User: What is the starting design, and how does it sit on its target?

Expert: The target is the bacterial large ribosomal subunit protein bL9: MKIILMENIPKLGESGKIIEVKDGYARNYLIPKGLALPATPGSLRMFEQIKKQRLSAEEKRKQKLRELAEQIEGMSIDILVRVDEEDRLFGSVTPQMVVDAFKEKGIDIDRKWVIIEEPIQSLGVYSIKIKPSDDLESNVRLWVVKA

The starting design is a helical minibinder of 92 residues: SKEEKRALRELKYEILRTFAGLVMEIEARLQAVEKLSMRARRVKEAYNELMEELEKIIQGLKGTEEEVKAKKEKLIEIAIEIVKEINRLIRQ

The predicted pose of the binder on its target:
Amino acid sequence: MKIILMENIPKLGESGKIIEVKDGYARNYLIPKGLALPATPGSLRMFEQIKKQRLSAEEKRKQKLRELAEQIEGMSIDILVRVDEEDRLFGSVTPQMVVDAFKEKGIDIDRKWVIIEEPIQSLGVYSIKIKPSDDLESNVRLWVVKA
Amino acid sequence: SKEEKRALRELKYEILRTFAGLVMEIEARLQAVEKLSMRARRVKEAYNELMEELEKIIQGLKGTEEEVKAKKEKLIEIAIEIVKEINRLIRQ
């Protein structure tokens, strides 16, 4: 029985591969588990439709992240902090503080995207990175000012 | 002296707060200009120079209190002129 694989399956092949297997294996295991479909014109159209939807959704997500990275590139944001007599923070600037500052400007970013390479522990102007993905990053100026 | 150090620190606080506000105003106005002209490019270059000078002062405050204060006032004048030029571009 010829079937099309719906997922990457070790020892059988990659998603979209048409293979021949014993009828019982296809009918009693692969097809009921959603791991394969019979290699019919209808199943092939269904597979291509699912493939298009996944690619389109991923492309839309990447485009949204690209637009966000462009929006914030070179942007200045401020964080109001308390300091001791030597202009040092009690602790350091956290990624959450950066997220909160962006939110005040109406911009939602993920805490995990905030890259602070060296601890920021005093007042000043710092360059930090917002990295929504491995291939997208934006440089942002962070103004750490006394409350 | 200890008193001079304290005065420079307080001046640093004032510079940070003043220019954080001015820089954000300038950036919002620059973003509002949809198409760059030769004049818009010149204004953006002036903004970049302003930021370079601000970062130098904030990173390493050097000189007497009077020298830093004079630099602060000059940078305020530059910031105001940048805003005026952007406003002229928007009104065209």

The predictions find no reliable placement for it on the target. All structures and binding outcomes here are computed, and none has been tested by experiment. Each variant is compared with the template, meaning the best design so far.

User: What happens with Glu27Asn and Leu30Lys, in the binder's first helix?

Expert: This variant is a poorer predicted binder. It removes a negative charge and turns a hydrophobic side chain into a positive one. The binder still has no settled position, so no contacts explain the decline. The starting design remains the template.

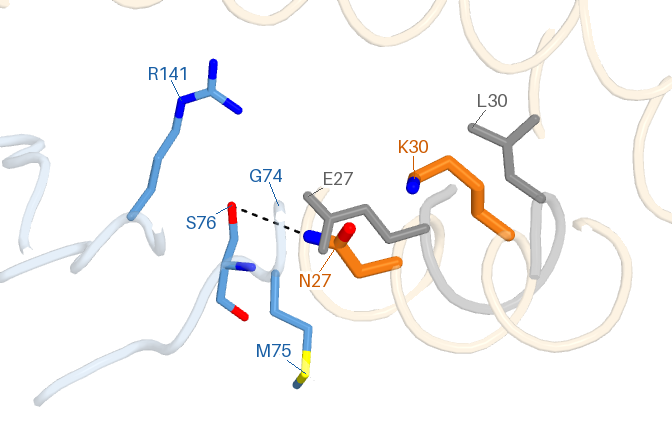
Binder substitutions Glu27Asn and Leu30Lys with target Gly74, Met75, Ser76 and Arg141, showing old side chains in gray, new ones in orange and target residues in blue. Only one of the repeated predictions is pictured each time, with dashes for its possible hydrogen bonds; the text counts only contacts that most of the models share.

User: And Arg9Met in the first helix, with Glu55Phe in the second?

Expert: The pair is expected to hurt. Two charged residues become hydrophobic, which can pay off where a matching surface buries them, but no dependable docking emerges. Neither is kept.

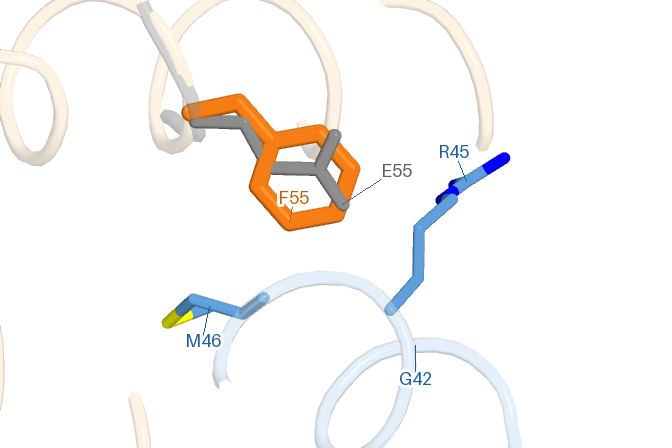
Glu55Phe with target Gly42, Arg45 and Met46, the old binder overlaid on the new pose.

User: How about Leu16Phe with Phe19Met?

Expert: That variant is inferior by the score and is dropped. It effectively moves an aromatic ring about one turn along the first helix, leaving flexible methionine behind. The placement stays too uncertain to suggest why.

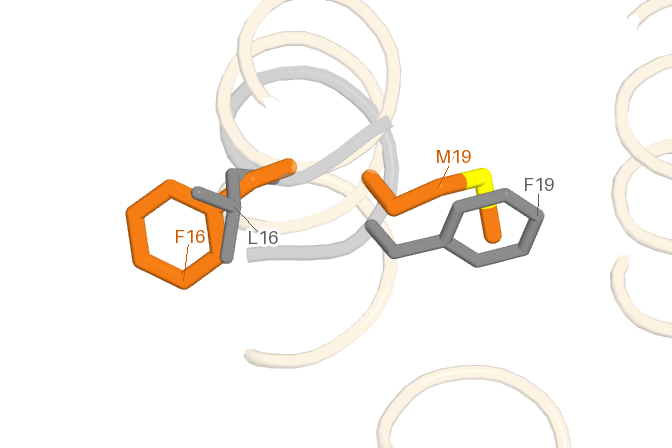
Leu16Phe and Phe19Met, the old binder overlaid on the new pose, with no target residue close enough to draw.

User: What do Arg9Tyr and Gln59Leu do?

Expert: They are predicted to be damaging. The first helix trades a positive charge for an aromatic ring, and the second trades a polar amide for a hydrophobic group. No trustworthy interface forms, and the template stands.

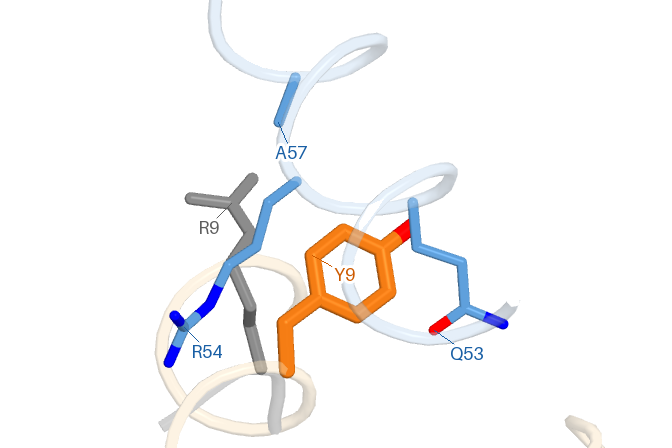
Arg9Tyr with target Gln53, Arg54 and Ala57, the old binder overlaid on the new pose.

User: What about Arg17Ala and Met24Ile?

Expert: The result is a poorer predicted binder, so both are set aside. In the first helix, alanine removes a long charged side chain and isoleucine stiffens a flexible one. Without a reliable pose, neither can be tied to a target contact.

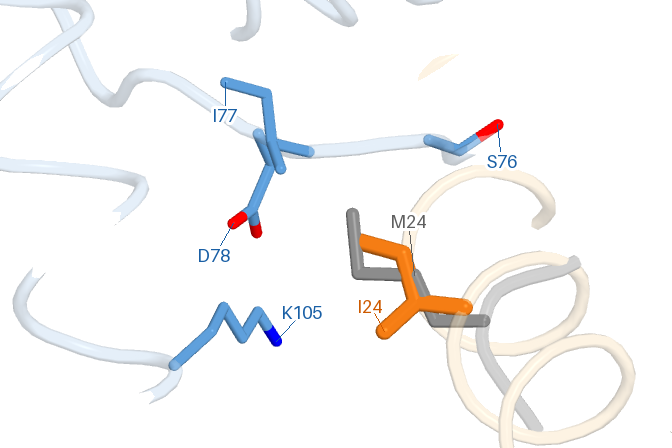
Met24Ile with target Ser76, Ile77, Asp78 and Lys105.

User: And the neighbouring pair Phe19Ile and Ala20Ile?

Expert: These are expected to hurt and are not kept. Adjacent isoleucines put branched bulk close to the first helix's backbone, but the binder's position remains unresolved, and so does the cause.

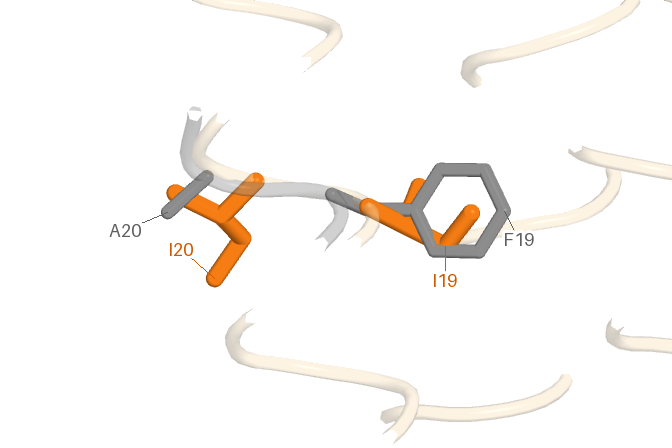
Phe19Ile and Ala20Ile, the old binder overlaid on the new pose, with no target residue close enough to draw.

User: How do Glu34Phe and Ser37Arg fare?

Expert: They give a far better predicted binder, which becomes the template. The design now settles on the target, with its first helix against target Met75 to Asp78 and Trp143. Yet neither new side chain, further along that helix, makes a consistent target contact here. Losing an acid and adding a base may suit this acidic region of the target, but the contacts do not explain the gain or divide the credit.

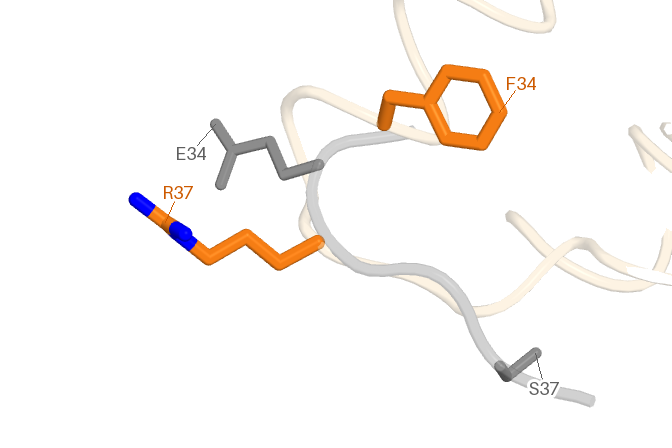
Glu34Phe and Ser37Arg, with no target residue close enough to draw.

User: What follows from Met24Glu and Met51Gln, one in each helix?

Expert: They are predicted to be severely damaging and are discarded. In the template, binder Met24 rests against target Ser76, Ile77 and Asp78, while binder Met51 meets target Arg141 and Trp143. With both made polar, the reliable pose disappears. Lost hydrophobic packing is a plausible cause, and Glu24 may also repel target Asp78.

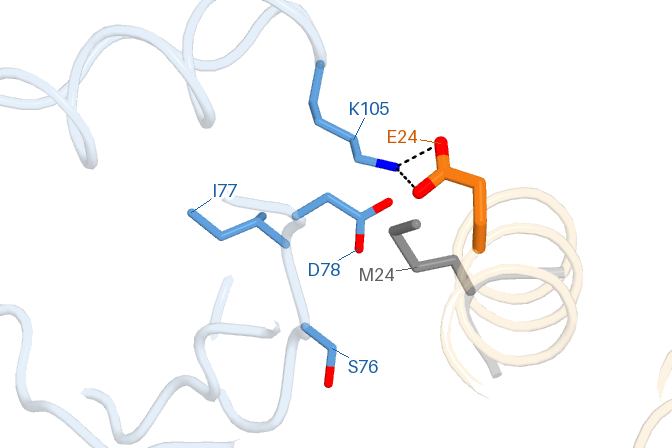
Met24Glu with target Ser76, Ile77, Asp78 and Lys105.

User: What about Lys72Met alone, in the second helix?

Expert: It is predicted to be advantageous and joins the template. Neither lysine nor methionine holds a lasting target contact here. The benefit belongs to this substitution, but may be indirect, perhaps through the binder's own packing.

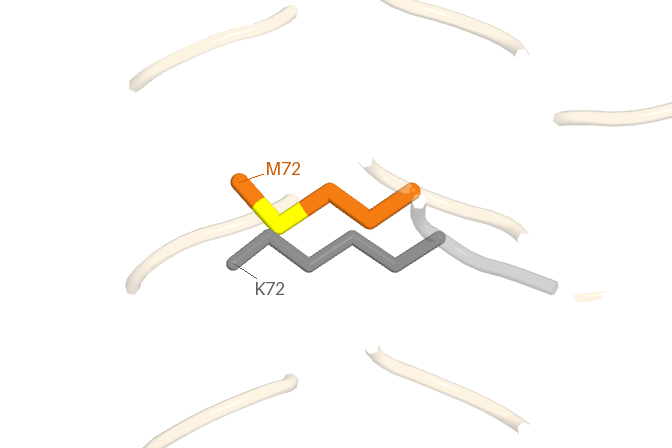
Lys72Met, with no target residue close enough to draw.

User: And Glu27Asn again, now with Asn48Pro in a binder loop?

Expert: This variant is superior by the score, and both substitutions are carried forward. Binder Glu27 touched target Met75 and Ser76, hydrogen bonding to both the serine's side chain and its backbone. Asn27 keeps the Met75 contact and the backbone bond. Position 48 has no regular target contact before or after, though proline may stiffen the loop.

The pose also shifts. Binder Lys12 gains a salt bridge to target Asp87, binder Met24 reaches target Trp143, and binder Gln31 bonds to the backbone of target Gln71. Binder Met51 leaves target Arg141 and Trp143, and binder Glu55 loses its salt bridge to that arginine. The new seating may explain the gain, but neither substitution can claim it alone.

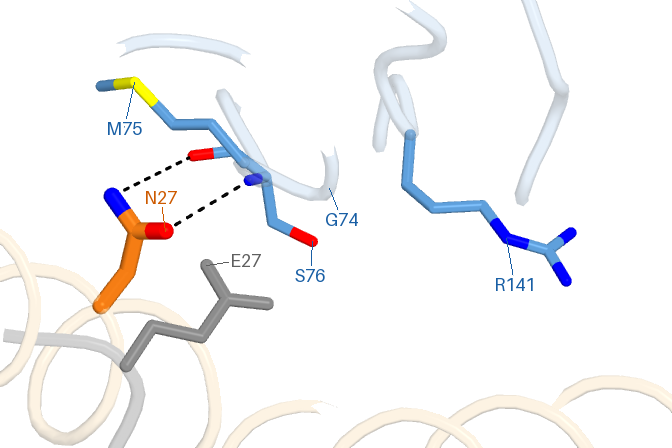
Glu27Asn with target Gly74, Met75, Ser76 and Arg141.

User: What do Phe19Trp and Ala20Tyr do?

Expert: They are expected to hurt greatly, so the template is unchanged. Both first-helix positions lie against target Trp143 before and after. Binder Tyr20 also reaches target Ile77 and hydrogen bonds to the side chain and backbone of target Asp78, while binder Arg42 pairs with target Glu67. However, binder Met24 loses target Ile77, Asp78 and Trp143. The tyrosine seems to take over the methionine's space, suggesting that extra contacts can cost a better fit.

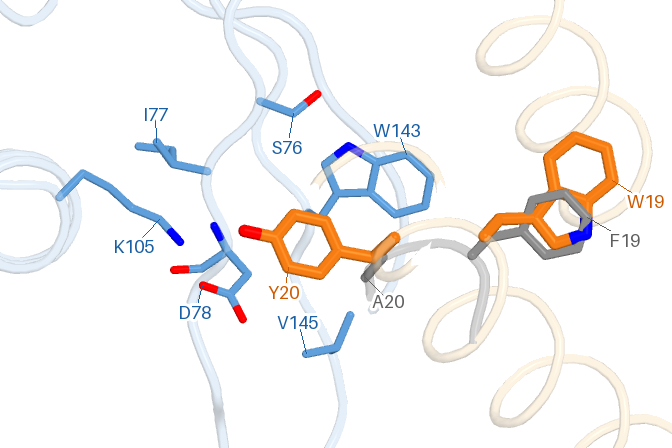
Phe19Trp and Ala20Tyr with target Ser76, Ile77, Asp78 and Trp143.

User: How about Lys71Gln and Ile76Ser, in the binder's second helix?

Expert: Together they make a better predicted binder and form the new template. Binder position 71 has no persistent target contact either way. Binder Ile76 touched target Arg141 and Trp143, whereas the smaller serine touches only the arginine, and binder Lys69 now meets target Gly74. Less bulk may let the helix settle more comfortably, though removing the charge at 71 could also contribute.

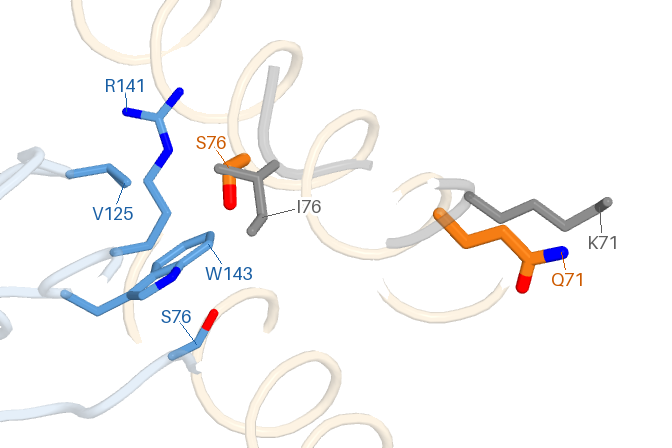
Binder Ile76Ser and Lys71Gln with target Ser76, Val125, Arg141 and Trp143.

User: What happens with Arg9His and Ser76Pro in the binder?

Expert: The variant is inferior by the score and is not adopted. Binder Arg9 lay against target Asp87; histidine hydrogen bonds to it and touches target Glu86, while binder Lys12 adds packing against Asp87. Binder Pro76 contacts target Arg141 and Trp143, but binder Leu16 loses that tryptophan and binder Lys69 loses target Gly74. Proline may distort the second helix, and mostly neutral histidine may suit the acidic loop less well than arginine.

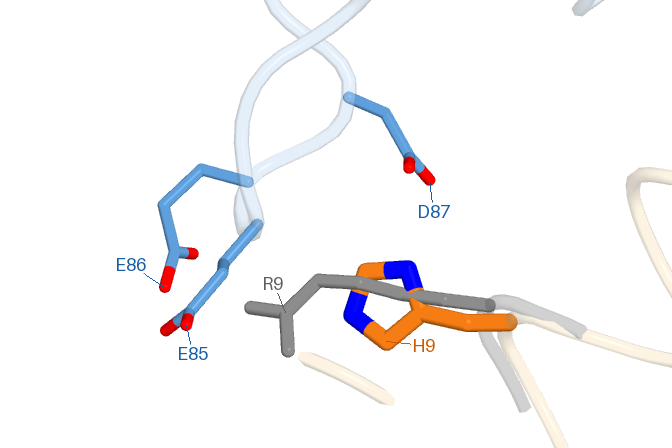
Arg9His with target Glu85, Glu86 and Asp87.

User: And Lys12Tyr with Met24Leu?

Expert: This is a much poorer predicted binder, and neither is retained. Binder Tyr12 gives up the salt bridge to target Asp87 for a hydrogen bond to the backbone of target Leu123. Binder Leu24 keeps target Ile77 and Asp78 but misses target Ser76 and Trp143. Binder Arg9, Lys69 and Ser76 lose contacts too. Both the missing charge and leucine's shorter reach could be responsible.

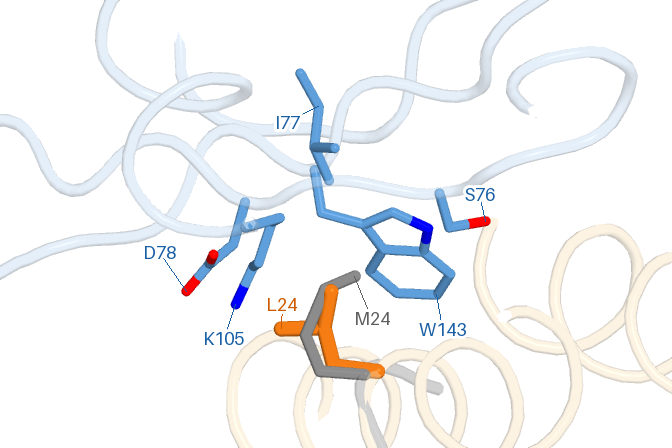
Met24Leu with target Ser76, Ile77, Asp78, Lys105 and Trp143.

User: What does Tyr13Ser do by itself?

Expert: It is predicted to be tolerated, with essentially no change, so the template keeps tyrosine. Binder Tyr13 hydrogen bonds to target Asp87 and lies against it, Leu123 and Lys146. Serine retains only Lys146. New contacts may compensate: binder Arg9 with target Glu86, binder Lys12 packing against target Asp87, and a salt bridge from binder Arg41 to target Glu67.

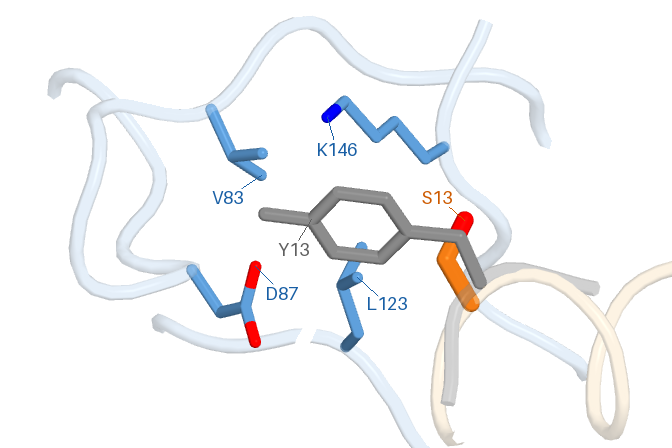
Tyr13Ser with target Val83, Asp87, Leu123 and Lys146.

User: What about Val23Trp and Ile80Phe, one in each helix?

Expert: These are predicted to be strongly damaging and are left out. Binder Trp23 keeps valine's contact with target Trp143 and adds target Ser76, but binder Phe80 only grazes target Val125, where isoleucine packed. Binder Met24 loses target Trp143, binder Gln31 loses target Met75, and binder Lys69 loses target Gly74. The larger rings probably disrupt a close fit.

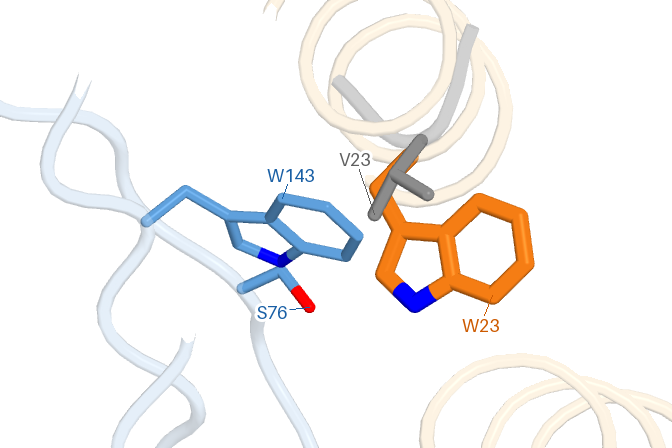
Val23Trp with target Ser76 and Trp143.

User: Which design comes out best overall?

Expert: The template carrying Glu27Asn, Glu34Phe, Ser37Arg, Asn48Pro, Lys71Gln, Lys72Met and Ile76Ser is a far better predicted binder than the start, with a confidently modelled interface. Its sequence is: SKEEKRALRELKYEILRTFAGLVMEINARLQAVFKLRMRARRVKEAYPELMEELEKIIQGLKGTEEEVKAQMEKLSEIAIEIVKEINRLIRQ

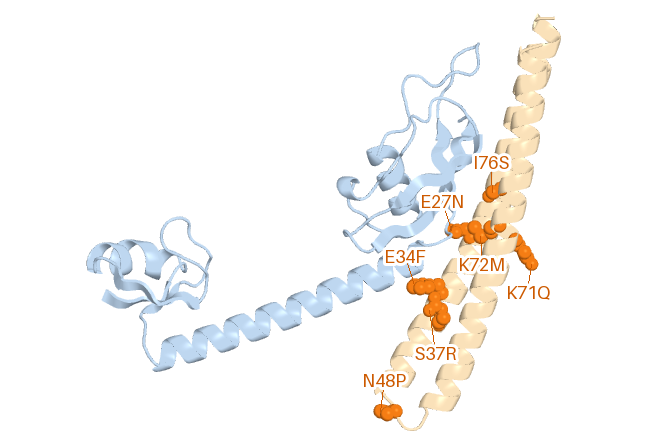
The final complex, with the target in pale blue, the binder in pale orange and side chains that differ from the start as orange spheres.

User: What does this target want from a binder?

Expert: The predictions favor a close-fitting hydrophobic patch around target Trp143, made by binder Leu16, Phe19, Ala20, Val23, Met24 and Ala79, with binder Ile80 on target Val125. Flexible Met24 also spans target Ser76 to Asp78.

They favor positive side chains at both ends: binder Arg9 and Lys12 by target Asp87, and binder Arg37 and Arg41 by target Glu70. In this final pose, binder Phe34 lies on target Glu70 and Gln71, and binder Glu73 pairs with target Arg141. Polar binder residues Arg17, Asn27, Gln31 and Lys69 hydrogen bond to the target's backbone. Small serine is accommodated at binder positions 13 and 76.

The predictions argue against larger aromatics at binder positions 19, 20, 23 and 80, replacing Met24, removing the positive charges at 9 and 12, and proline within the second helix. Those warnings all come from paired substitutions, so each position's own share remains uncertain.